The starting design is a 120-residue nanobody that sits against a GGDEF domain-containing protein from Actinomycetota, using all three CDRs and part of its framework.

Target: MRGPEASVDSITDSVTGLPDGRVFSVVLDRKIALARRTLKPISIIYFELDEFDSFAPYVREHAMRSTSRVITNTVRESDTVCDLGDGVLVALLDDTSEAGAVWAADRVRNAHTDSPSRDIVTLSAGVACYPSHAMDPTDLLDAAKTACGSAKTHGPGRIEVAIEGDGF

Starting nanobody: EVQLVESGGGLVKPGGSLRLSCAASGFTFGILATAWFRQAPGKEREFVSAINRRGSTAYADSVKGRFTISRDNAKNSLYLQMNSLRAEDTAVYYCAAMVQVSEADEKAYWGQGTLVTVSS

Computed backbone of the complex, before any changes:
Amino acid sequence: MRGPEASVDSITDSVTGLPDGRVFSVVLDRKIALARRTLKPISIIYFELDEFDSFAPYVREHAMRSTSRVITNTVRESDTVCDLGDGVLVALLDDTSEAGAVWAADRVRNAHTDSPSRDIVTLSAGVACYPSHAMDPTDLLDAAKTACGSAKTHGPGRIEVAIEGDGF
Amino acid sequence: EVQLVESGGGLVKPGGSLRLSCAASGFTFGILATAWFRQAPGKEREFVSAINRRGSTAYADSVKGRFTISRDNAKNSLYLQMNSLRAEDTAVYYCAAMVQVSEADEKAYWGQGTLVTVSS
């Protein structure tokens, strides 16, 4: 006998099976240190399920499982994907410039559109790239988050890139 | 051909100051970020400081508070002001840049280095 409370209990467990934000922070620190040595780009894609808090728990759970699967199937095995909670998933892409990150985010969005949740839950994304948009791990994640927030403001299901200044 | 040319190295006493310069030329697209690295004899090249398009900076812990990175976009130049120099700052200092080489791709370029010696 399964009821709504059993579904709620499942939501309080790790629904995606992905590493959490503490793991993400450690990996990001390490990757930035390596990228500095080799002067190689790395990118973050900050994904957020639109209107996540407005849905019933079982809808949230289904959307998280489906979206996490789409992301992990889209990015490379060497890339890192983490569940930050509250409808947020983050991908860290090695040796990946802005163009590559946008392409990956777009592939995730398109694959998400094919999922059973497409009519109910949309996916917004923000992209930020080391070193173009930020130089340290915390600022890089914040830049991607801010870009995602901007994407949500401009409409559901959008991908936006962090704002950068002039460079010559 | 992208060129990065460092200058300003030399011999200085402990506690002294030097200002390194790096002139960039030969790029078709913009420079996304610029950095200083250093390599002491027998050691691996290590990160010193960087500055990106937005003017955001990063510093190695060993140089924070003593070194200041800056750039002049009009002159395509990168600077490193090095104060309170110590013997362990002795190294060849390299300028590096991540340069956009096409609409979609970036590449790292390195200068030939300038020697800084901190000695009594």
């Amino acid at each position: 006998m399964r009821g709504p409370e059993a579904s709620v209990d499942s939501i309080t467990d790790s629904v995606t099976g992905l590493p959490d934000g503490r793991v993400f922070s450690v990996v990001l620190d390490r990757k930035i240190a390596l990228a500095r040595r080799t002067l190689k780009p790395i990118s973050i894609i900050y994904f957020e399920l639109d209107e996540f808090d407005s849905f019933a728990p079982y809808v949230r759970e289904h959307a998280m499982r489906s979206t996490s699967r789409v992301i992990t199937n889209t990015v490379r095995e060497s890339d890192t994907v983490c569940d930050l909670g509250d409808g947020v998933l983050v991908a860290l892409l090695d040796d990946t410039s802005e163009a590559g990150a946008v392409w990956a985010a777009d592939r995730v969005r398109n694959a998400h559109t094919d999922s059973p949740s497409r009519d109910i839950v949309t996916l917004s994304a923000g992209v930020a790239c080391y070193p173009s948009h930020a130089m340290d791990p915390t600022d890089l994640l914040d830049a991607a988050k801010t870009a995602c927030g901007s994407a949500k403001t401009h409409g559901p299901g959008r991908i936006e890139v962090a704002i950068e200044g002039d460079g010559f | 051909e992208v060129q990065l040319v460092e200058s300003g190295g030399g011999l200085v006493k402990p506690g002294g100051s030097l200002r390194l310069s790096c002139a960039a030329s030969g790029f078709t697209f913009g420079i996304l970020a610029t950095a200083w690295f250093r390599q002491a004899p027998g050691k691996e090249r290590e990160f010193v400081s960087a500055i990106n398009r937005r003017g955001s900076t990063a510093y190695a812990d060993s140089v924070k508070g003593r070194f200041t990175i800056s750039r002049d976009n009009a002159k395509n130049s990168l600077y490193l002001q090095m104060n309170s120099l110590r013997a362990e700052d002795t190294a060849v200092y390299y300028c590096a840049a991540m340069v956009q080489v096409s609409e979609a791709d970036e590449k790292a370029y390195w200068g030939q280095g300038t020697l800084v010696t901190v000695s009594s």

Numbering is sequential along each chain, with no antibody scheme. The binder's CDR3 and framework surround target L39, CDR1 and CDR2 meet the loop around target P131, and CDR2 also reaches the target's C-terminal tail. Every structure and outcome here comes from computation, with nothing measured.

We begin with R53N+A108E, which is predicted to perform far worse than the starting design. Binder R53 had a salt bridge to target E164, and A108 lay against target L39. Losing the bridge or putting a charge beside leucine could each hurt, but the variant cannot be placed reliably, and the causes stay entangled.

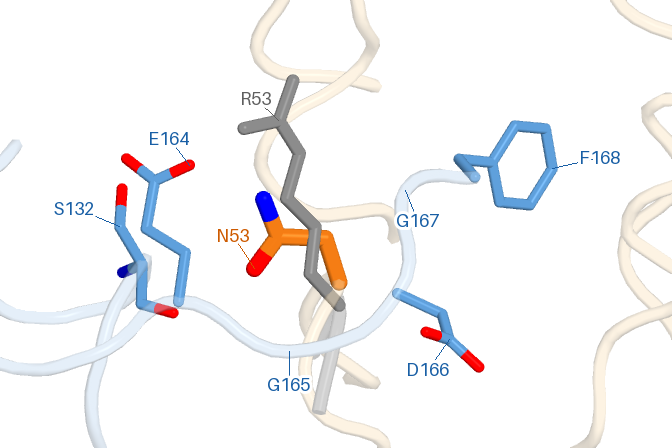
R53N near target E164, D166 and G167, with the old side chain gray, the new one orange and target residues blue. Throughout, dashed lines are the polar contacts of just the one model drawn; the discussion ignores those that don't recur across predictions.

With E106T, recognition of the target is expected to improve greatly. The glutamate only grazed target P41 and S97, whereas threonine settles against P41, probably because its methyl group suits the proline ring. Binder N52 also closes onto target P131, while A104 loses its backbone hydrogen bond to target S97. This becomes the current lead.

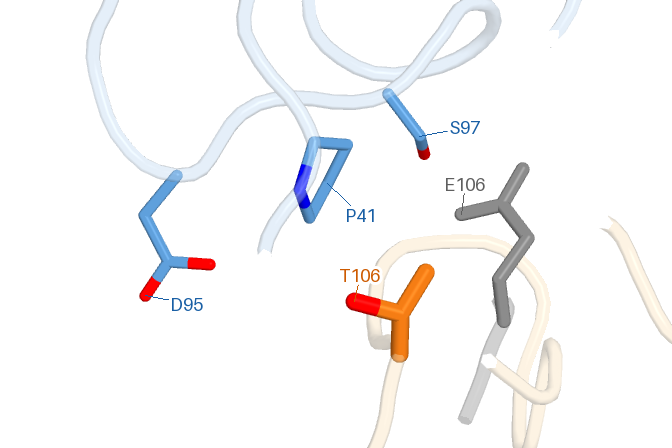
E106T beside target P41, D95 and S97.

Modelled binding for L32Y+A104S is far weaker than for the current lead. Both positions remain marginal, Y32 near target S132 and S104 near target S97 and A99. Binder R53 gains contact with target G167, but T106 comes off target P41, a possible cause that we cannot assign to either swap.

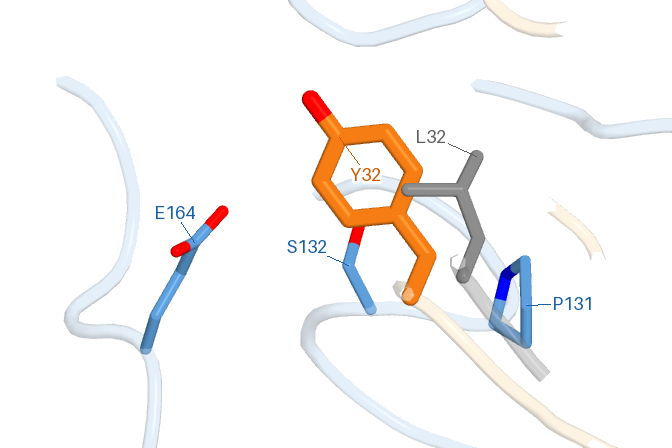
L32Y near target P131, S132 and E164.

N52G makes the nanobody a much poorer binder in the prediction. The asparagine hydrogen-bonded to the backbone of target P131 and rested against P131 and M135; glycine hardly reaches either. Nearby binder residues shift their contacts, apparently without replacing that anchor.

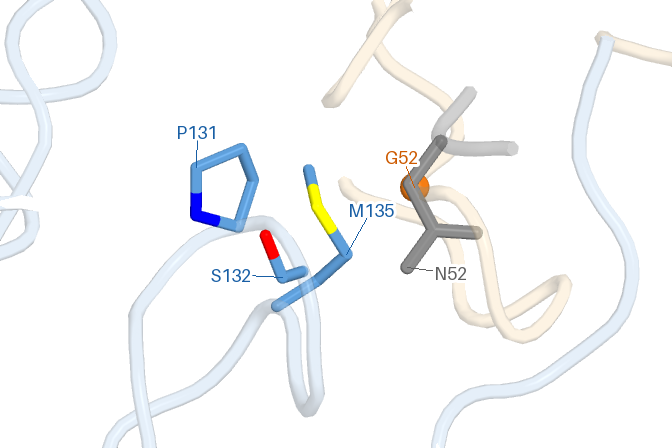
N52G beside target P131, S132 and M135.

For N52Y, the computed result is a large loss in affinity. No dependable pose emerges, so I can only infer that the ring is too bulky for the place where asparagine met the target backbone.

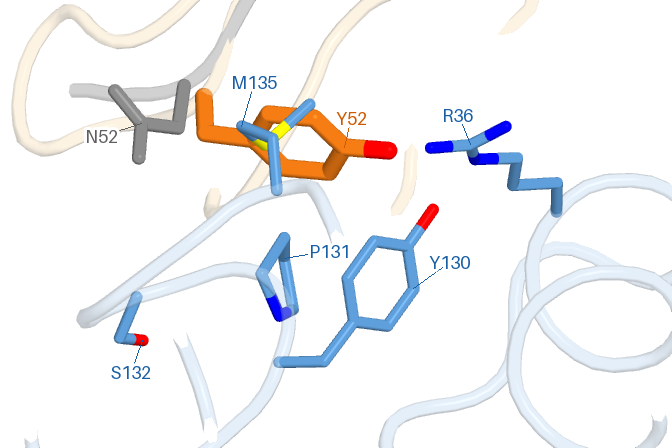
N52Y laid onto the earlier design's pose, near target Y130, P131 and M135.

With A108T, predicted binding goes down. Threonine keeps alanine's contact with target L39 and adds a hydrogen bond to its backbone, while binder A35 and N52 gain contacts too. Yet binder T106 leaves target P41, which may outweigh those additions. An extra hydrogen bond need not improve the whole interface.

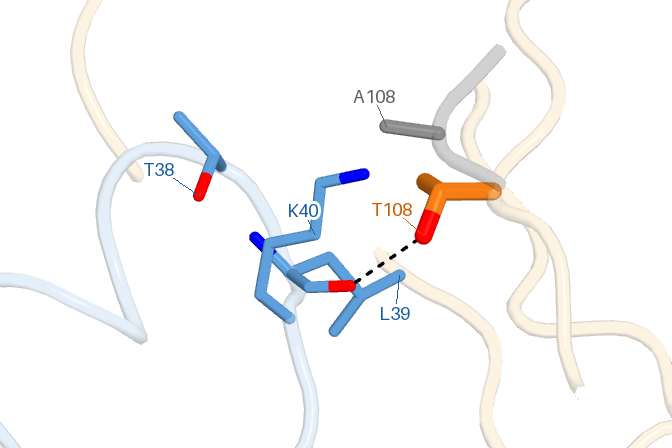
A108T beside target T38, L39 and K40.

The A96I form performs far worse than the current lead in the model. Isoleucine presses against target L39, which alanine scarcely reached, and contacts appear with target F168 and H133. Binder N52, however, loses its packing against target P131. Perhaps the added bulk changes how the nanobody seats.

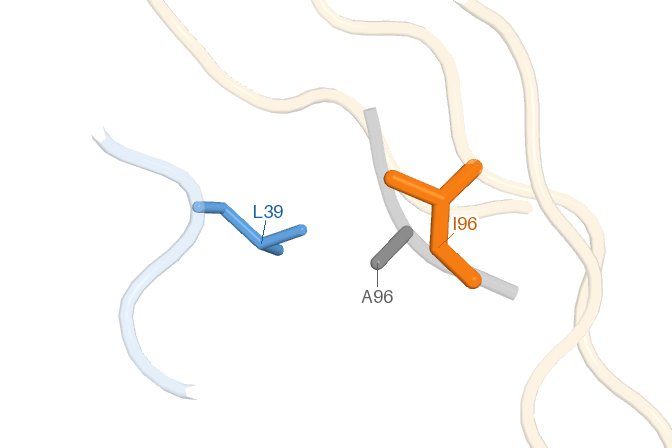
A96I beside target L39.

Should M98G be made, recognition is predicted to deteriorate sharply. Methionine spanned target L39, K40, P41 and P131, and the glycine variant has no trustworthy pose. A long, flexible, nonpolar side chain seems well suited to bridging these two target loops.

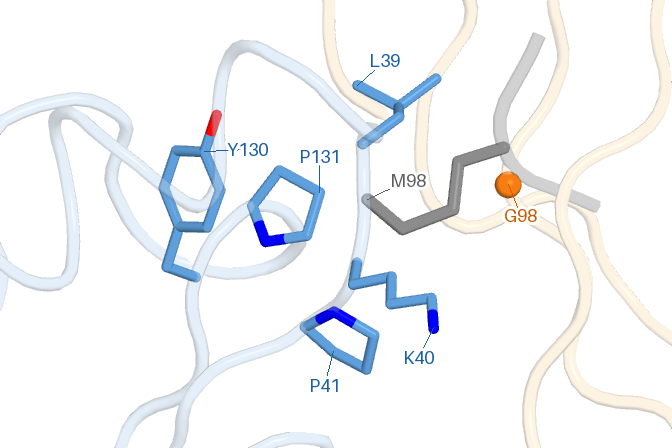
M98G among target L39, K40, P41 and P131.

Computed binding strength for L32V+S56T is lower than for the current lead. Both positions tighten previously glancing contacts, V32 with target P131 and S132, and T56 with target M135. Binder A104 regains its hydrogen bond, but N52 loses packing with target P131 and T106 with target P41, which may be the costlier side of the trade.

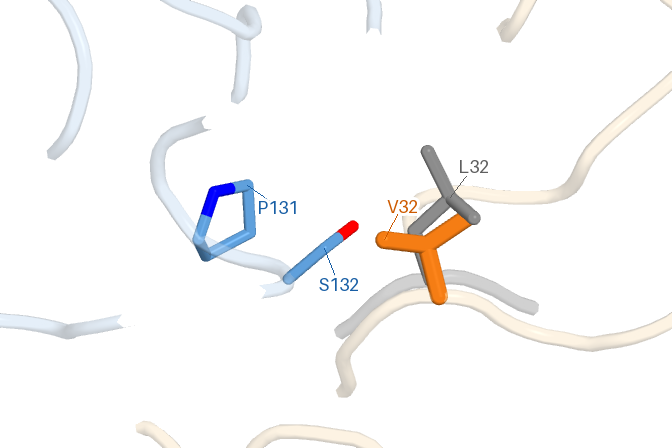
L32V beside target P131 and S132.

N52L+T106M makes the design bind much worse, by prediction, and leaves its placement uncertain. Leucine cannot supply asparagine's side-chain hydrogen bond to target P131, and methionine may fit target P41 less well than threonine. Either could be responsible, though the result matches the other replacements of binder N52.

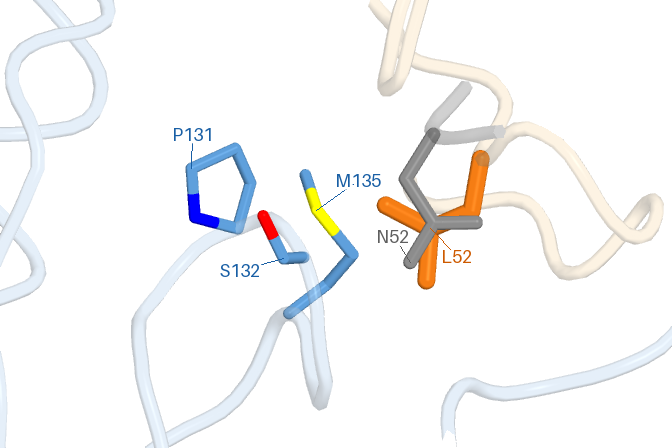
N52L near target P131, S132 and M135.

S56T alone gives essentially no change in predicted affinity. The added methyl firms up a faint contact with target M135, and binder N73 meets target F168, but the swap is not kept. This points to L32V, alone or in combination, as the trouble in the earlier pair.

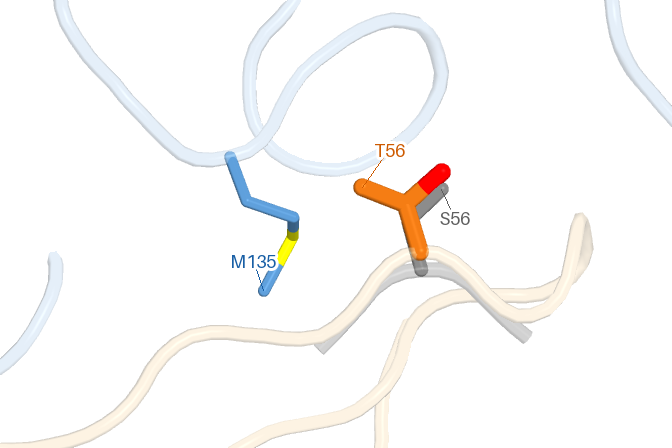
S56T beside target M135.

With A104F, modelled binding goes up. Alanine merely brushed target S97, whereas phenylalanine reaches A99, G100 and W103 on a target helix. The small alanine and glycine there plausibly leave room for a ring to lie beside the tryptophan. The current lead is now A104F+E106T.

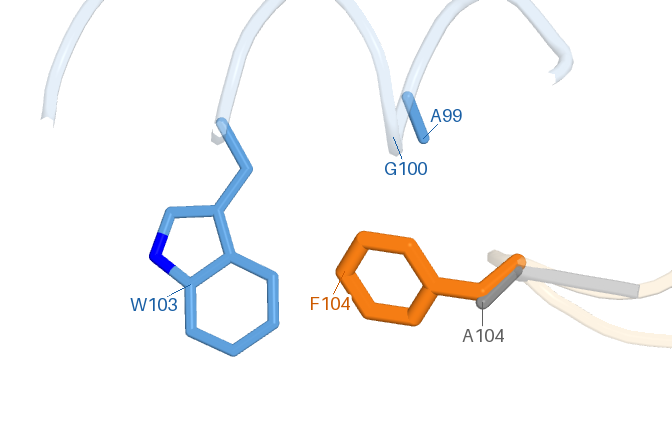
A104F beside target A99, G100 and W103.

The T106D form is computed to perform far worse than this lead. Aspartate gives up target P41 and only skims S97. Binder Q100 loses a hydrogen bond to target S97, F104 slips from target G100, and A108 from target L39. As with the original glutamate, a carboxylate seems a poor partner for the proline.

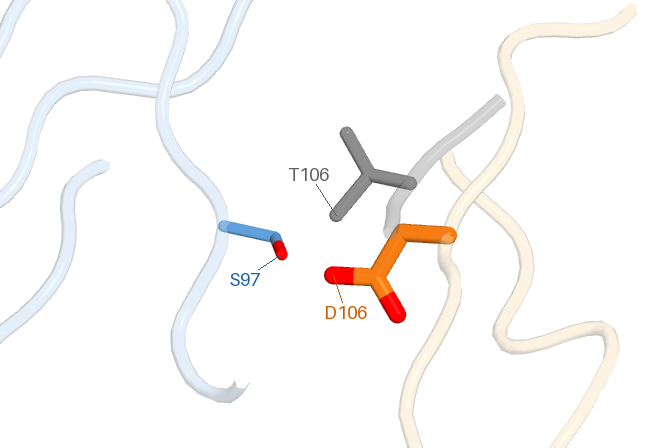
T106D near target S97, with the old binder laid onto the new pose.

If L32Y is made alone, recognition is expected to deteriorate. Like leucine, tyrosine stays at the fringe of target P131 and S132, but it also edges toward target S97, whose hydrogen bond with binder Q100 disappears. That may explain the cost. Since the lead has changed, this round cannot tell us how much A104S contributed earlier.

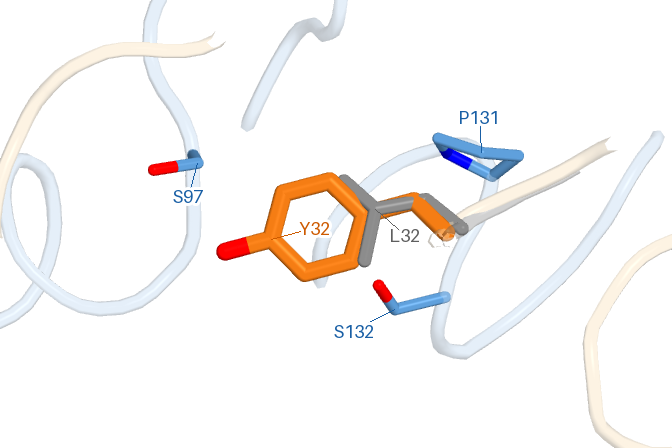
L32Y near target S97, P131 and S132.

Predicted binding strength for F29S+A33L is higher than for the current lead. Leucine retains alanine's contact with target P131 and extends to M135, while binder position 29 has no consistent target contact before or after. Fuller nonpolar packing is a plausible explanation, but neither swap is tested alone. Both are carried forward.

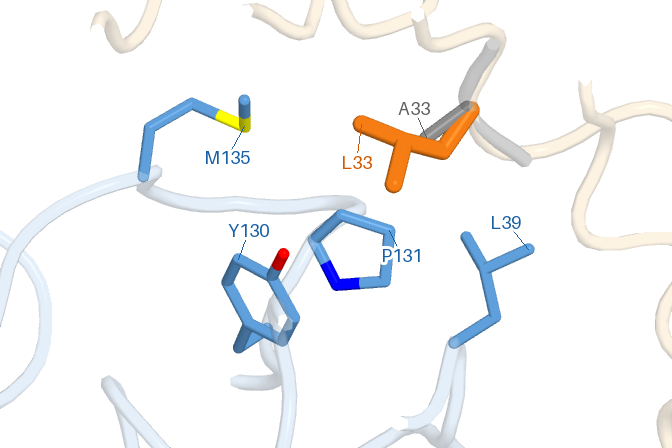
A33L among target L39, Y130, P131 and M135.

T34I+F104Y leaves modelled binding about where it was, and the current lead stands. Binder position 34 remains at the edge of target F168. Tyrosine keeps target A99 and G100 but loses W103, while binder S56 gains target M135. The changes may be small or may offset one another.

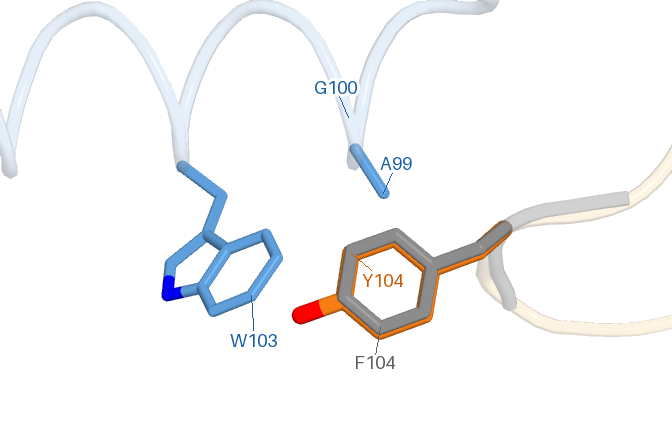
F104Y beside target A99, G100 and W103.

The best design overall is F29S+A33L+A104F+E106T, which has a confidently modelled interface and is predicted to bind far better than the start.

Final nanobody: EVQLVESGGGLVKPGGSLRLSCAASGFTSGILLTAWFRQAPGKEREFVSAINRRGSTAYADSVKGRFTISRDNAKNSLYLQMNSLRAEDTAVYYCAAMVQVSEFDTKAYWGQGTLVTVSS

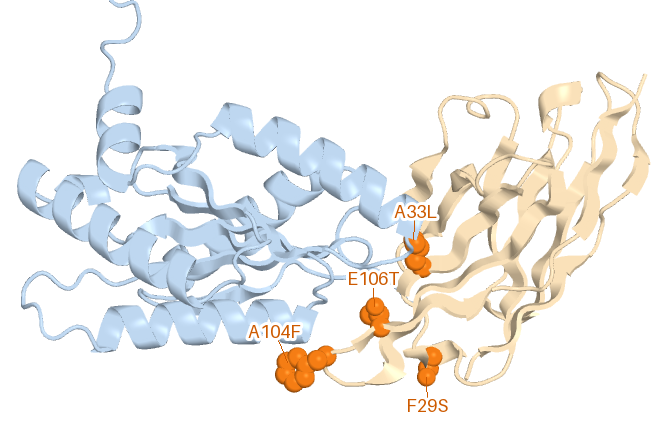
The final complex, with the target pale blue, the binder pale orange and side chains that differ from the start as orange spheres.

The predictions favor a binder that covers the target's L39–P41 and P131–M135 loops with well-fitted, mostly nonpolar side chains. On the binder, that means a long methionine at 98, a compact, uncharged threonine at 106, and asparagine at 52 to hydrogen-bond to the target backbone. An aromatic ring at 104 extends the interface onto the target helix, and leucine at 33 is favored in company with serine at 29. Around this core, binder F37, F47 and W110 cover target R36, R37 and L39, binder Q100 bonds to target S97, and binder I31, R54, R71 and N73 hold the target's tail.

The predictions argue against acidic residues at binder position 106, glycine at 98, glycine or bulky replacements at 52, and tyrosine or probably valine at 32. They also prefer alanine at 96 and 108 to the larger residues tried. Added contacts seem worthwhile only when binder N52 stays seated on target P131 and binder T106 on target P41.